# Fitting a nanobody to a DUF1902 protein

How can one protein cover an oily patch on another while accommodating the charges around it? Burying nonpolar side chains is favorable, but taking polar groups out of water is costly unless they find new partners. The DUF1902 domain-containing protein of Eremococcus coleocola poses this problem across a helix and neighboring strands. Every structure and outcome here is computed, not measured.

Target sequence: MYYYFEKNKGKWHVKLDGKDKDLLDSFLQVEGASFADLIMDAIQEVKTSRQKSEFSGNTFSLNLDSNQALISDELGEQEIKLTSQDFISIFLFWSRLSRR

Starting nanobody: QVQLQESGGGLVQPGGSLRLSCAASGRIFSDEFMSWFRQAPGKEREFVAVAFGSGGIQFYADSVQGRFTVSRDDAKNTVYLQMNSLKPEDTAVYYCAIFTLYGVPSDKTYWGQGTQVTVSS

Computed backbone of the complex, before any changes:
Amino acid sequence: MYYYFEKNKGKWHVKLDGKDKDLLDSFLQVEGASFADLIMDAIQEVKTSRQKSEFSGNTFSLNLDSNQALISDELGEQEIKLTSQDFISIFLFWSRLSRR
Amino acid sequence: QVQLQESGGGLVQPGGSLRLSCAASGRIFSDEFMSWFRQAPGKEREFVAVAFGSGGIQFYADSVQGRFTVSRDDAKNTVYLQMNSLKPEDTAVYYCAIFTLYGVPSDKTYWGQGTQVTVSS
Repeated sequence: MYYYFEKNKGKWHVKLDGKDKDLLDSFLQVEGASFADLIMDAIQEVKTSRQKSEFSGNTFSLNLDSNQALISDELGEQEIKLTSQDFISIFLFWSRLSRR
Repeated sequence: QVQLQESGGGLVQPGGSLRLSCAASGRIFSDEFMSWFRQAPGKEREFVAVAFGSGGIQFYADSVQGRFTVSRDDAKNTVYLQMNSLKPEDTAVYYCAIFTLYGVPSDKTYWGQGTQVTVSS
């Protein structure tokens, strides 16, 4: 399984091959642009200190350490887990694509 | 300073293949994105493919997924784009780009001069 990027109606989306719904894409669309600096701060904290970091947005939260990223909705009904390297590279590249 | 030199463009028939190369003349860090973008006449430059890290992380645009393969050879400071099953809509100038992660070190992008790919009967 692998991630890929799709531009739809002027916005970049991340997709996971073999999945119909992608909580990671929902996190990026809802939180990614509005709170990019805070998410970057959480990423930088893990990279520099190798300790856990956390971001809580309007709809989703991110728990990040040196090995794993956990994204969950604020109601706790859905979650996705991926490697921290995948999350960081996806978020950084998505942010770069979405910047004008 | 990093300087980028693309090569491998040309004219090819639909269904054909080309392999682009981009040689970098400066130091490349494992935490940098080595990427391919393309621009057709009258259109915005669009993302094609990216290779990140020594671990072989790769991302593609949906339009090229399954047809194009990006790879990097850090020993040669080179990124490659293998383009298979080419279509007329792949016609564009292809640019190599290298950029760093957000934050420190600086968020700087290096671009090559581009290489023309033309897919036509």

Numbering is sequential along each chain rather than by an antibody scheme. Each step edits the parent sequence, the best binder so far.

At the outset, the binder's Phe33, Phe47, Val50 and Phe99 surround target Phe93. Binder Phe59 lies against target Tyr3, Phe5, Ser89 and Ile90, while framework Tyr60 and Asp62 form backbone hydrogen bonds with target Phe5.

## Step 1

Does p.Val50Pro/p.Tyr102Lys raise predicted binding? It doesn't; it lowers it sharply. In the parent sequence, CDR2 Val50 touches target Phe93 and CDR3 Tyr102 touches target Met40. The variant cannot be placed reliably. Proline may distort the strand, or lysine may suit methionine poorly.

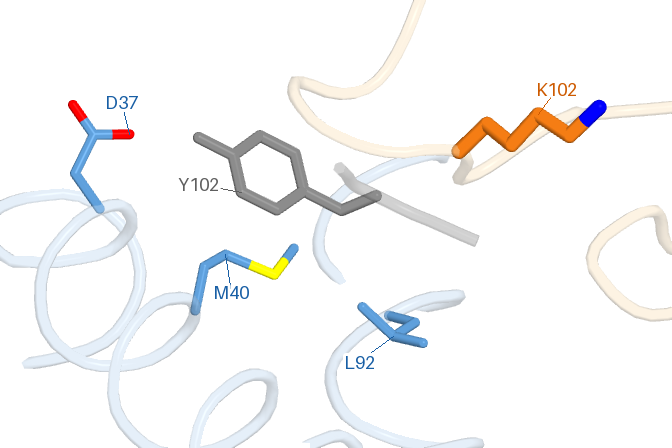
The p.Tyr102Lys edit is overlaid on the parent's pose near target Asp37, Met40 and Leu92, with the old side chain gray, the new one orange and target residues blue. The close-ups each come from a single predicted structure, whose polar contacts are dashed; the text counts only contacts that most of the models share.

## Step 2

What consequence does p.Phe99Asp/p.Tyr102Phe have? Predicted binding becomes much weaker, and the pose is uncertain. Position 102 loses only a hydroxyl, whereas CDR3 position 99 trades a ring against target Phe93 and Arg96 for a charge. That is the likelier cause, though neither edit is isolated.

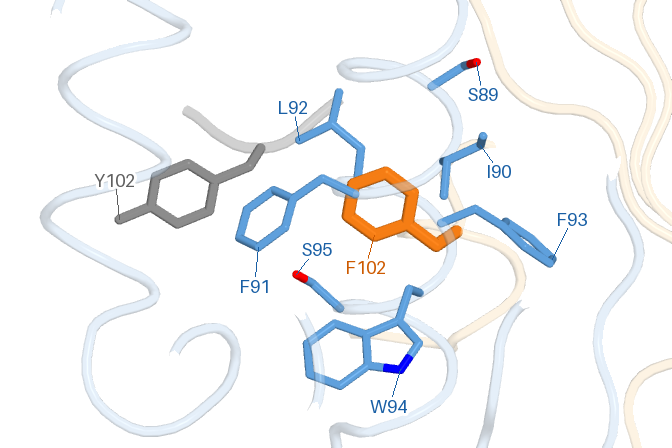
The p.Tyr102Phe edit is overlaid on the parent's pose beside target residues Ser89 through Ser95.

## Step 3

Briefly: p.Phe52Gln/p.Asp107His and binding? The pair is predicted to impair it. It removes a CDR2 ring from target Ser89 and a CDR3 carboxylate from its salt bridge with target Arg99. Either loss could matter, and no dependable pose emerges to distinguish them.

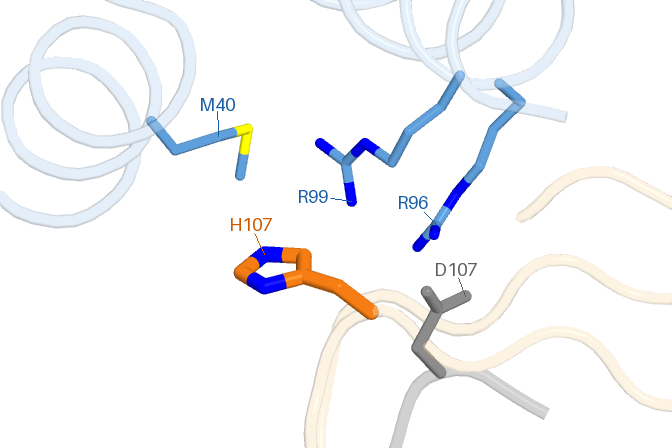
The p.Asp107His edit is shown with target Met40, Arg96 and Arg99.

## Step 4

Is binding impaired by p.Thr109Gln? Yes, according to the prediction. CDR3 Thr109 only grazes target Arg96, yet the variant's placement becomes uncertain. So faint a contact does not explain the loss; threonine's short, branched side chain may help shape the loop.

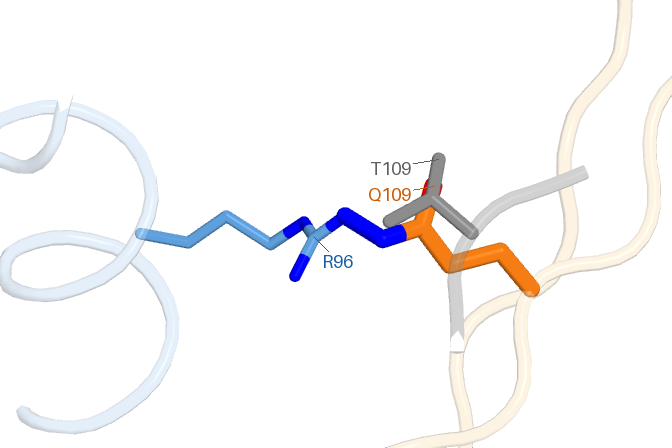
The p.Thr109Gln edit is shown with target Arg96.

## Step 5

Does p.Phe52Pro/p.Leu101Phe raise predicted binding? It does, greatly, and this variant becomes the parent sequence. Pro52 keeps the contact with target Ser89. In CDR3, Leu101 touches target Leu92, while Phe101 also reaches target Arg96, whose positive charge suits an aromatic face.

Binder Ser54 and Lys108 gain backbone hydrogen bonds to target Gln85 and Arg96, respectively. Binder Ile57 shifts from target Gln85 to Asp86, and binder Tyr102 leaves target Met40. The two edits share the credit.

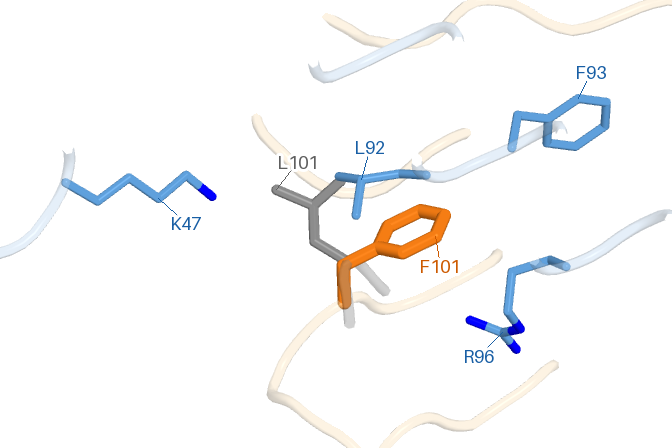
The p.Leu101Phe edit is shown with target Lys47, Leu92, Phe93 and Arg96.

## Step 6

What consequence does p.Pro105Tyr/p.Asp107Ala have? Modelled binding becomes weaker. CDR3 Pro105 has no lasting contact, whereas Tyr105 reaches target Ala36 and Arg99, and binder Val104 meets target Ala36 and Phe91. However, target Arg96 loses its salt bridge with Asp107 and its backbone hydrogen bonds with binder Thr100 and Lys108. The new contacts apparently cannot compensate.

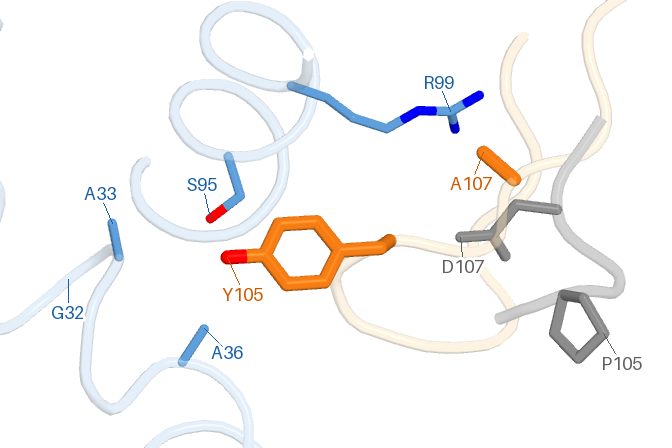
The p.Pro105Tyr/p.Asp107Ala edits are shown near target Ala36, Ser95 and Arg99, with the old binder overlaid on the new pose.

## Step 7

Briefly: p.Asp107Ala alone and binding? It is predicted to impair it. Alanine merely brushes target Arg96 where aspartate forms a salt bridge, and binder Lys108 loses its backbone hydrogen bond there. In this parent sequence, the carboxylate seems to help hold CDR3 against the arginine.

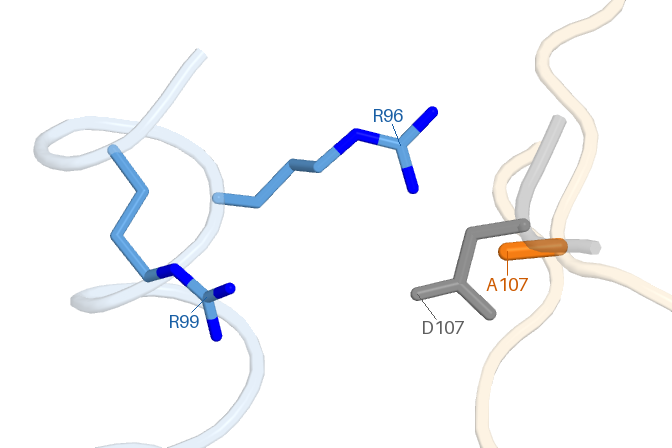
The p.Asp107Ala edit is shown with target Arg96 and Arg99.

## Step 8

Is binding impaired by p.Phe33Leu? Yes, severely, in the model. CDR1 Leu33 touches the same target residues as the ring: Ser89, Leu92 and Phe93. Binder Asp31 even gains a salt bridge with target Lys47, although framework Phe47 and Asp62 lose contact with target Leu97 and Glu6, respectively. Leucine probably fills this space less well than a broad, flat ring.

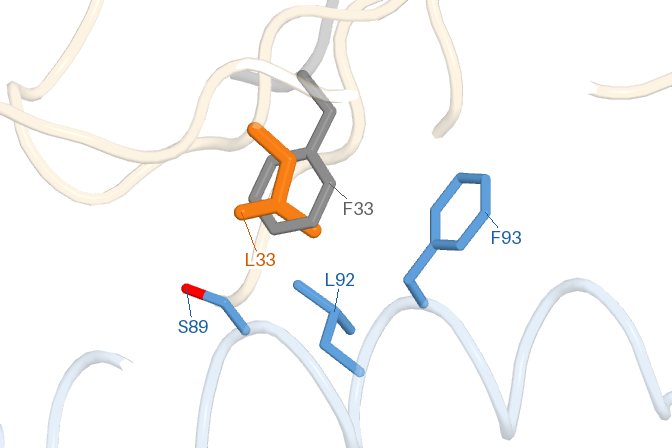
The p.Phe33Leu edit is shown with target Ser89, Leu92 and Phe93.

## Step 9

Does p.Val104Tyr/p.Asp107Gln raise predicted binding? It doesn't; it lowers it. CDR3 Val104 hardly reaches target Arg99, while Tyr104 hydrogen-bonds to target Asp37 and Arg99 and touches Met40. Gln107 rests on target Arg96 and hydrogen-bonds to Arg99, but the salt bridge is gone. These neutral bonds may be poor substitutes for a charge pair.

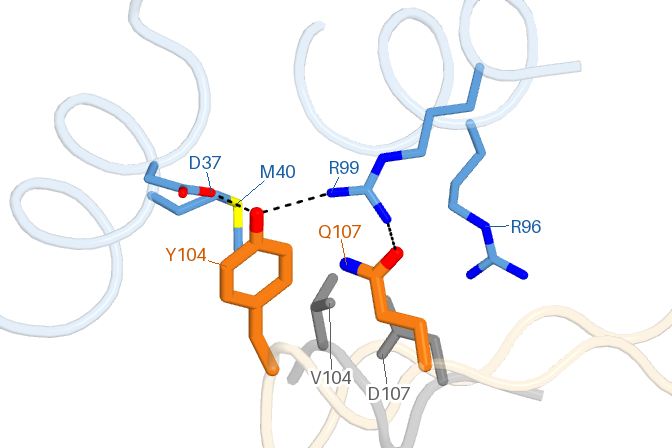
The p.Val104Tyr/p.Asp107Gln edits are shown with target Asp37, Met40, Arg96 and Arg99.

## Step 10

What consequence does p.Ile57Thr have? Predicted binding becomes stronger, and the edit is kept. CDR2 Ile57 presses against target Tyr3 and Asp86, offering the carboxylate only hydrocarbon. Threonine keeps the branched shape and hydrogen-bonds to Asp86, plausibly explaining the gain. Framework Phe37 also reaches target Phe93.

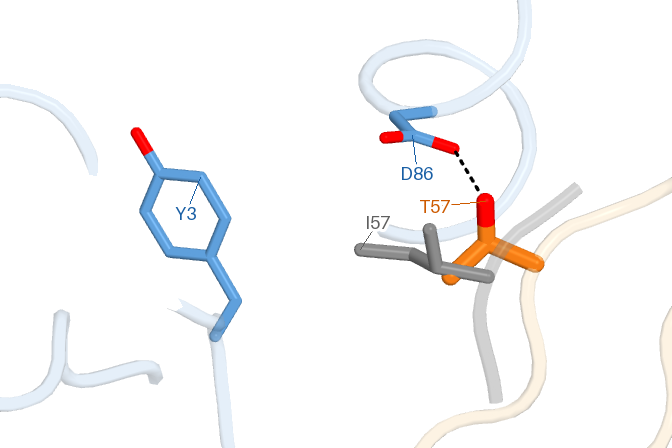
The p.Ile57Thr edit is shown with target Tyr3 and Asp86.

## Step 11

Briefly: p.Glu32Asp/p.Gln58Thr and binding? The pair is predicted to improve it, and both edits join the parent sequence. Neither position, in CDR1 and CDR2 respectively, holds a stable target contact before or after. Contacts cannot explain this gain, though an effect on loop shape is possible.

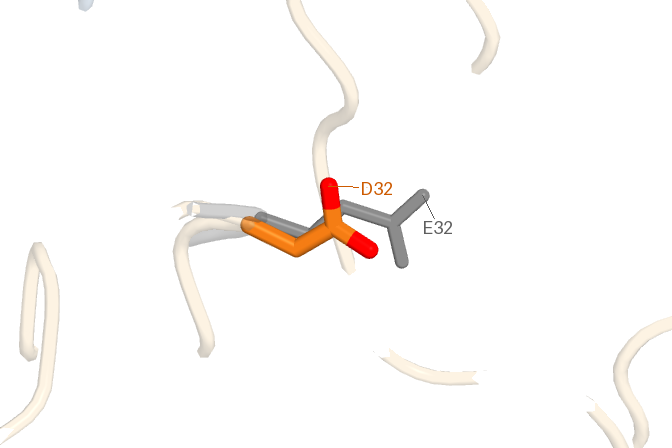
The p.Glu32Asp edit is shown with no target residue close enough to draw.

## Step 12

Is binding impaired by p.Gly56Ala/p.Asp107Ala? No, predicted binding is roughly preserved, and the parent sequence stays. CDR2 position 56 skims target Gln85 either way. Ala107 gives up salt bridges that now reach both target Arg96 and Arg99, yet without the penalty of step 7. Ala56 may compensate, or this parent sequence may depend less on the charge.

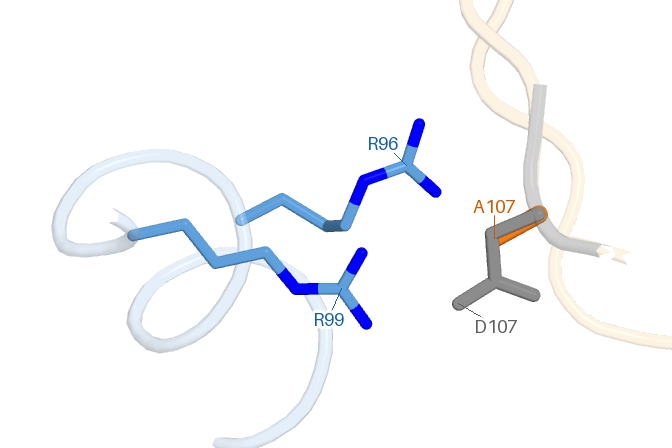
The p.Asp107Ala edit is shown with target Arg96 and Arg99.

## Step 13

Does p.Phe59Leu/p.Phe101Tyr raise predicted binding? It doesn't; it lowers it markedly. CDR2 Leu59 still touches target Tyr3, Phe5 and Ile90. Tyr101 still touches target Leu92 and Arg96, adding a hydrogen bond to the Leu92 backbone. Lost aromatic packing at 59 or an awkward hydroxyl at 101 could be responsible.

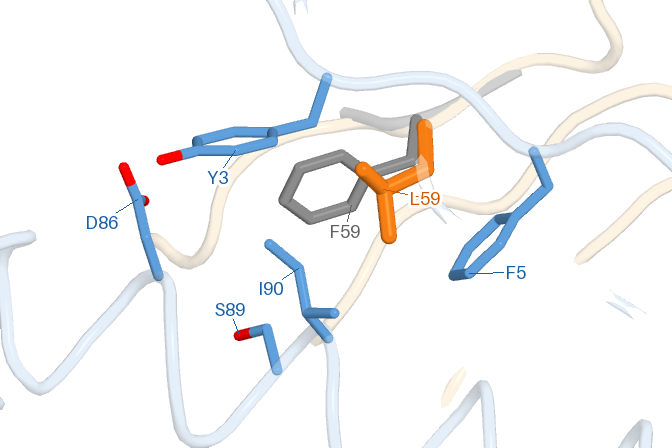
The p.Phe59Leu edit is shown with target Tyr3, Phe5, Asp86, Ser89 and Ile90.

## Step 14

What consequence does p.Phe99Leu/p.Pro105Tyr have? Computed binding becomes weaker. Leu99 retains the ring's partners, target Phe93 and Arg96, and position 105 makes no lasting contact with either side chain. Binder Phe37 leaves target Phe93 while binder Phe59 gains target Ser89, suggesting a shift in the core packing.

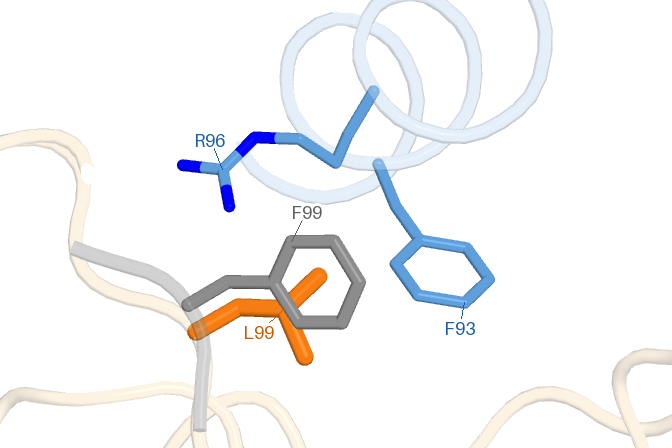
The p.Phe99Leu edit is shown with target Phe93 and Arg96.

## Step 15

Briefly: p.Tyr102Asp/p.Pro105Phe and binding? No appreciable effect is predicted, so the parent sequence stays. Both CDR3 positions lack steady target contacts before and after, which probably explains their tolerance of such different chemistry. Binder Phe47 loses target Leu97 without evident cost.

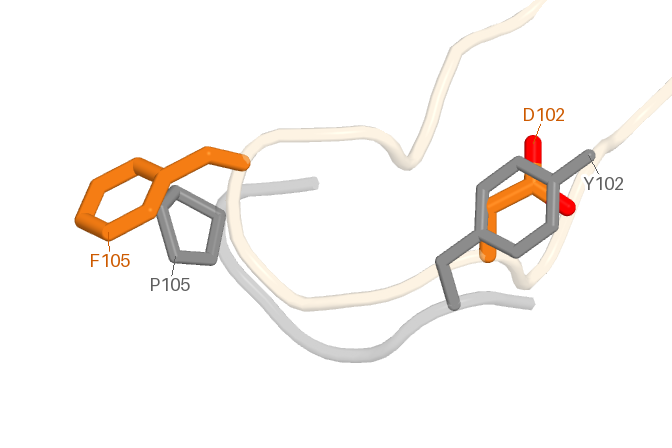
The p.Tyr102Asp/p.Pro105Phe edits are shown with no target residue close enough to draw.

## Step 16

Is binding impaired by p.Phe99Leu/p.Asp107Ala? Yes, heavily, in the prediction, and no reliable pose remains. Phe99 lies against target Phe93 and Arg96, while Asp107 pairs with target Arg96 and Arg99. Changing two partners of Arg96 together may leave CDR3 poorly anchored.

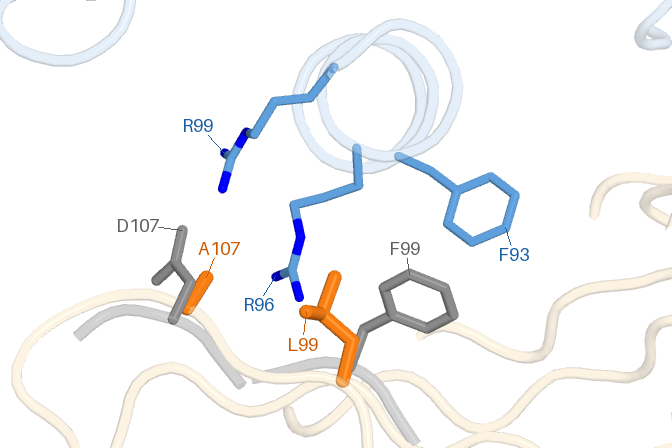
The p.Phe99Leu/p.Asp107Ala edits are overlaid on the parent's pose with target Phe93, Arg96 and Arg99.

## Step 17

Does p.Phe99Leu alone raise predicted binding? It doesn't; it lowers it. Leucine still touches target Phe93 and Arg96, but binder Phe37 again leaves Phe93, despite new contacts from binder Ser54 and Phe59. This edit could account for step 14, and suggests that a ring fits best between the target's aromatic and guanidinium groups.

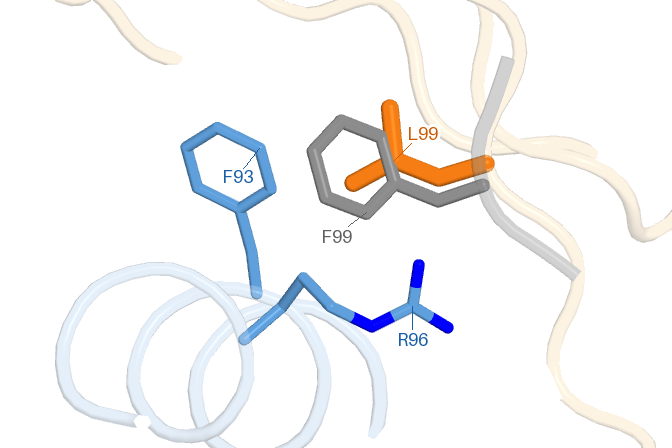
The p.Phe99Leu edit is shown with target Phe93 and Arg96.

## Step 18

What consequence does p.Thr57Lys have? Predicted binding becomes weaker, although a salt bridge replaces threonine's hydrogen bond to target Asp86. Restraining a long, flexible lysine and stripping away its water may cost more than the charge pair returns.

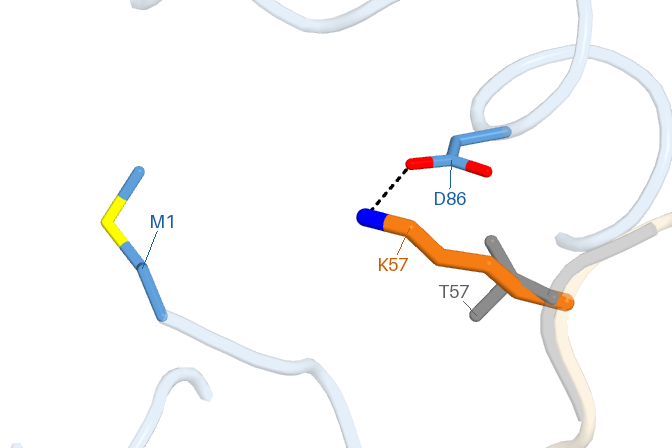
The p.Thr57Lys edit is shown with target Met1 and Asp86.

## What this target wants

The best design comes from step 11 and carries p.Glu32Asp/p.Phe52Pro/p.Ile57Thr/p.Gln58Thr/p.Leu101Phe. It has a confidently modelled interface and is predicted to bind far better than the starting nanobody.

Final sequence: QVQLQESGGGLVQPGGSLRLSCAASGRIFSDDFMSWFRQAPGKEREFVAVAPGSGGTTFYADSVQGRFTVSRDDAKNTVYLQMNSLKPEDTAVYYCAIFTFYGVPSDKTYWGQGTQVTVSS

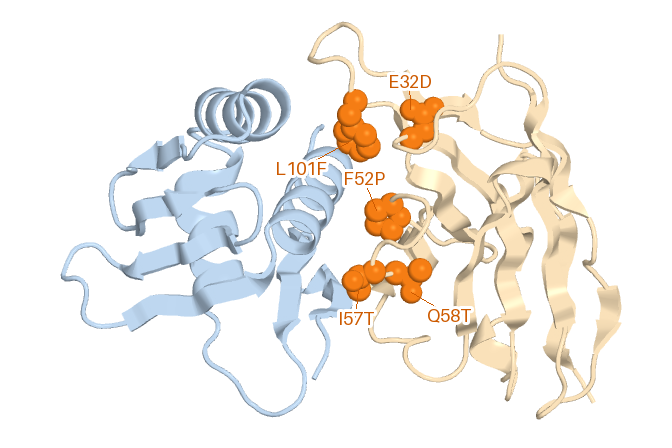
The final complex shows the target in pale blue, the binder in pale orange and the side chains that differ from the start as orange spheres.

The predictions favor aromatic cover for the target's Leu92, Phe93 and Arg96. Phenylalanine outperforms leucine at binder positions 33 and 99. Phe59, against the target's strand, and Pro52 and Phe101, against its helix, are also favored, though tested only in paired edits. The framework adds Phe37 and Phe47 on the oily patch, backbone bonds to target Phe5, and a salt bridge from Glu44 to target Lys7.

At the polar rim, the predictions favor a short hydrogen-bond donor, Thr57, facing target Asp86. Thr109 and usually Asp107 are preferred beside the target's arginines, while binder positions 102 and 105 appear tolerant in the final design. The models argue against shrinking the core rings, placing charge at 99, lengthening 57 or 109, and assuming that extra peripheral contacts will repay a weakened hold on target Phe93 and Arg96.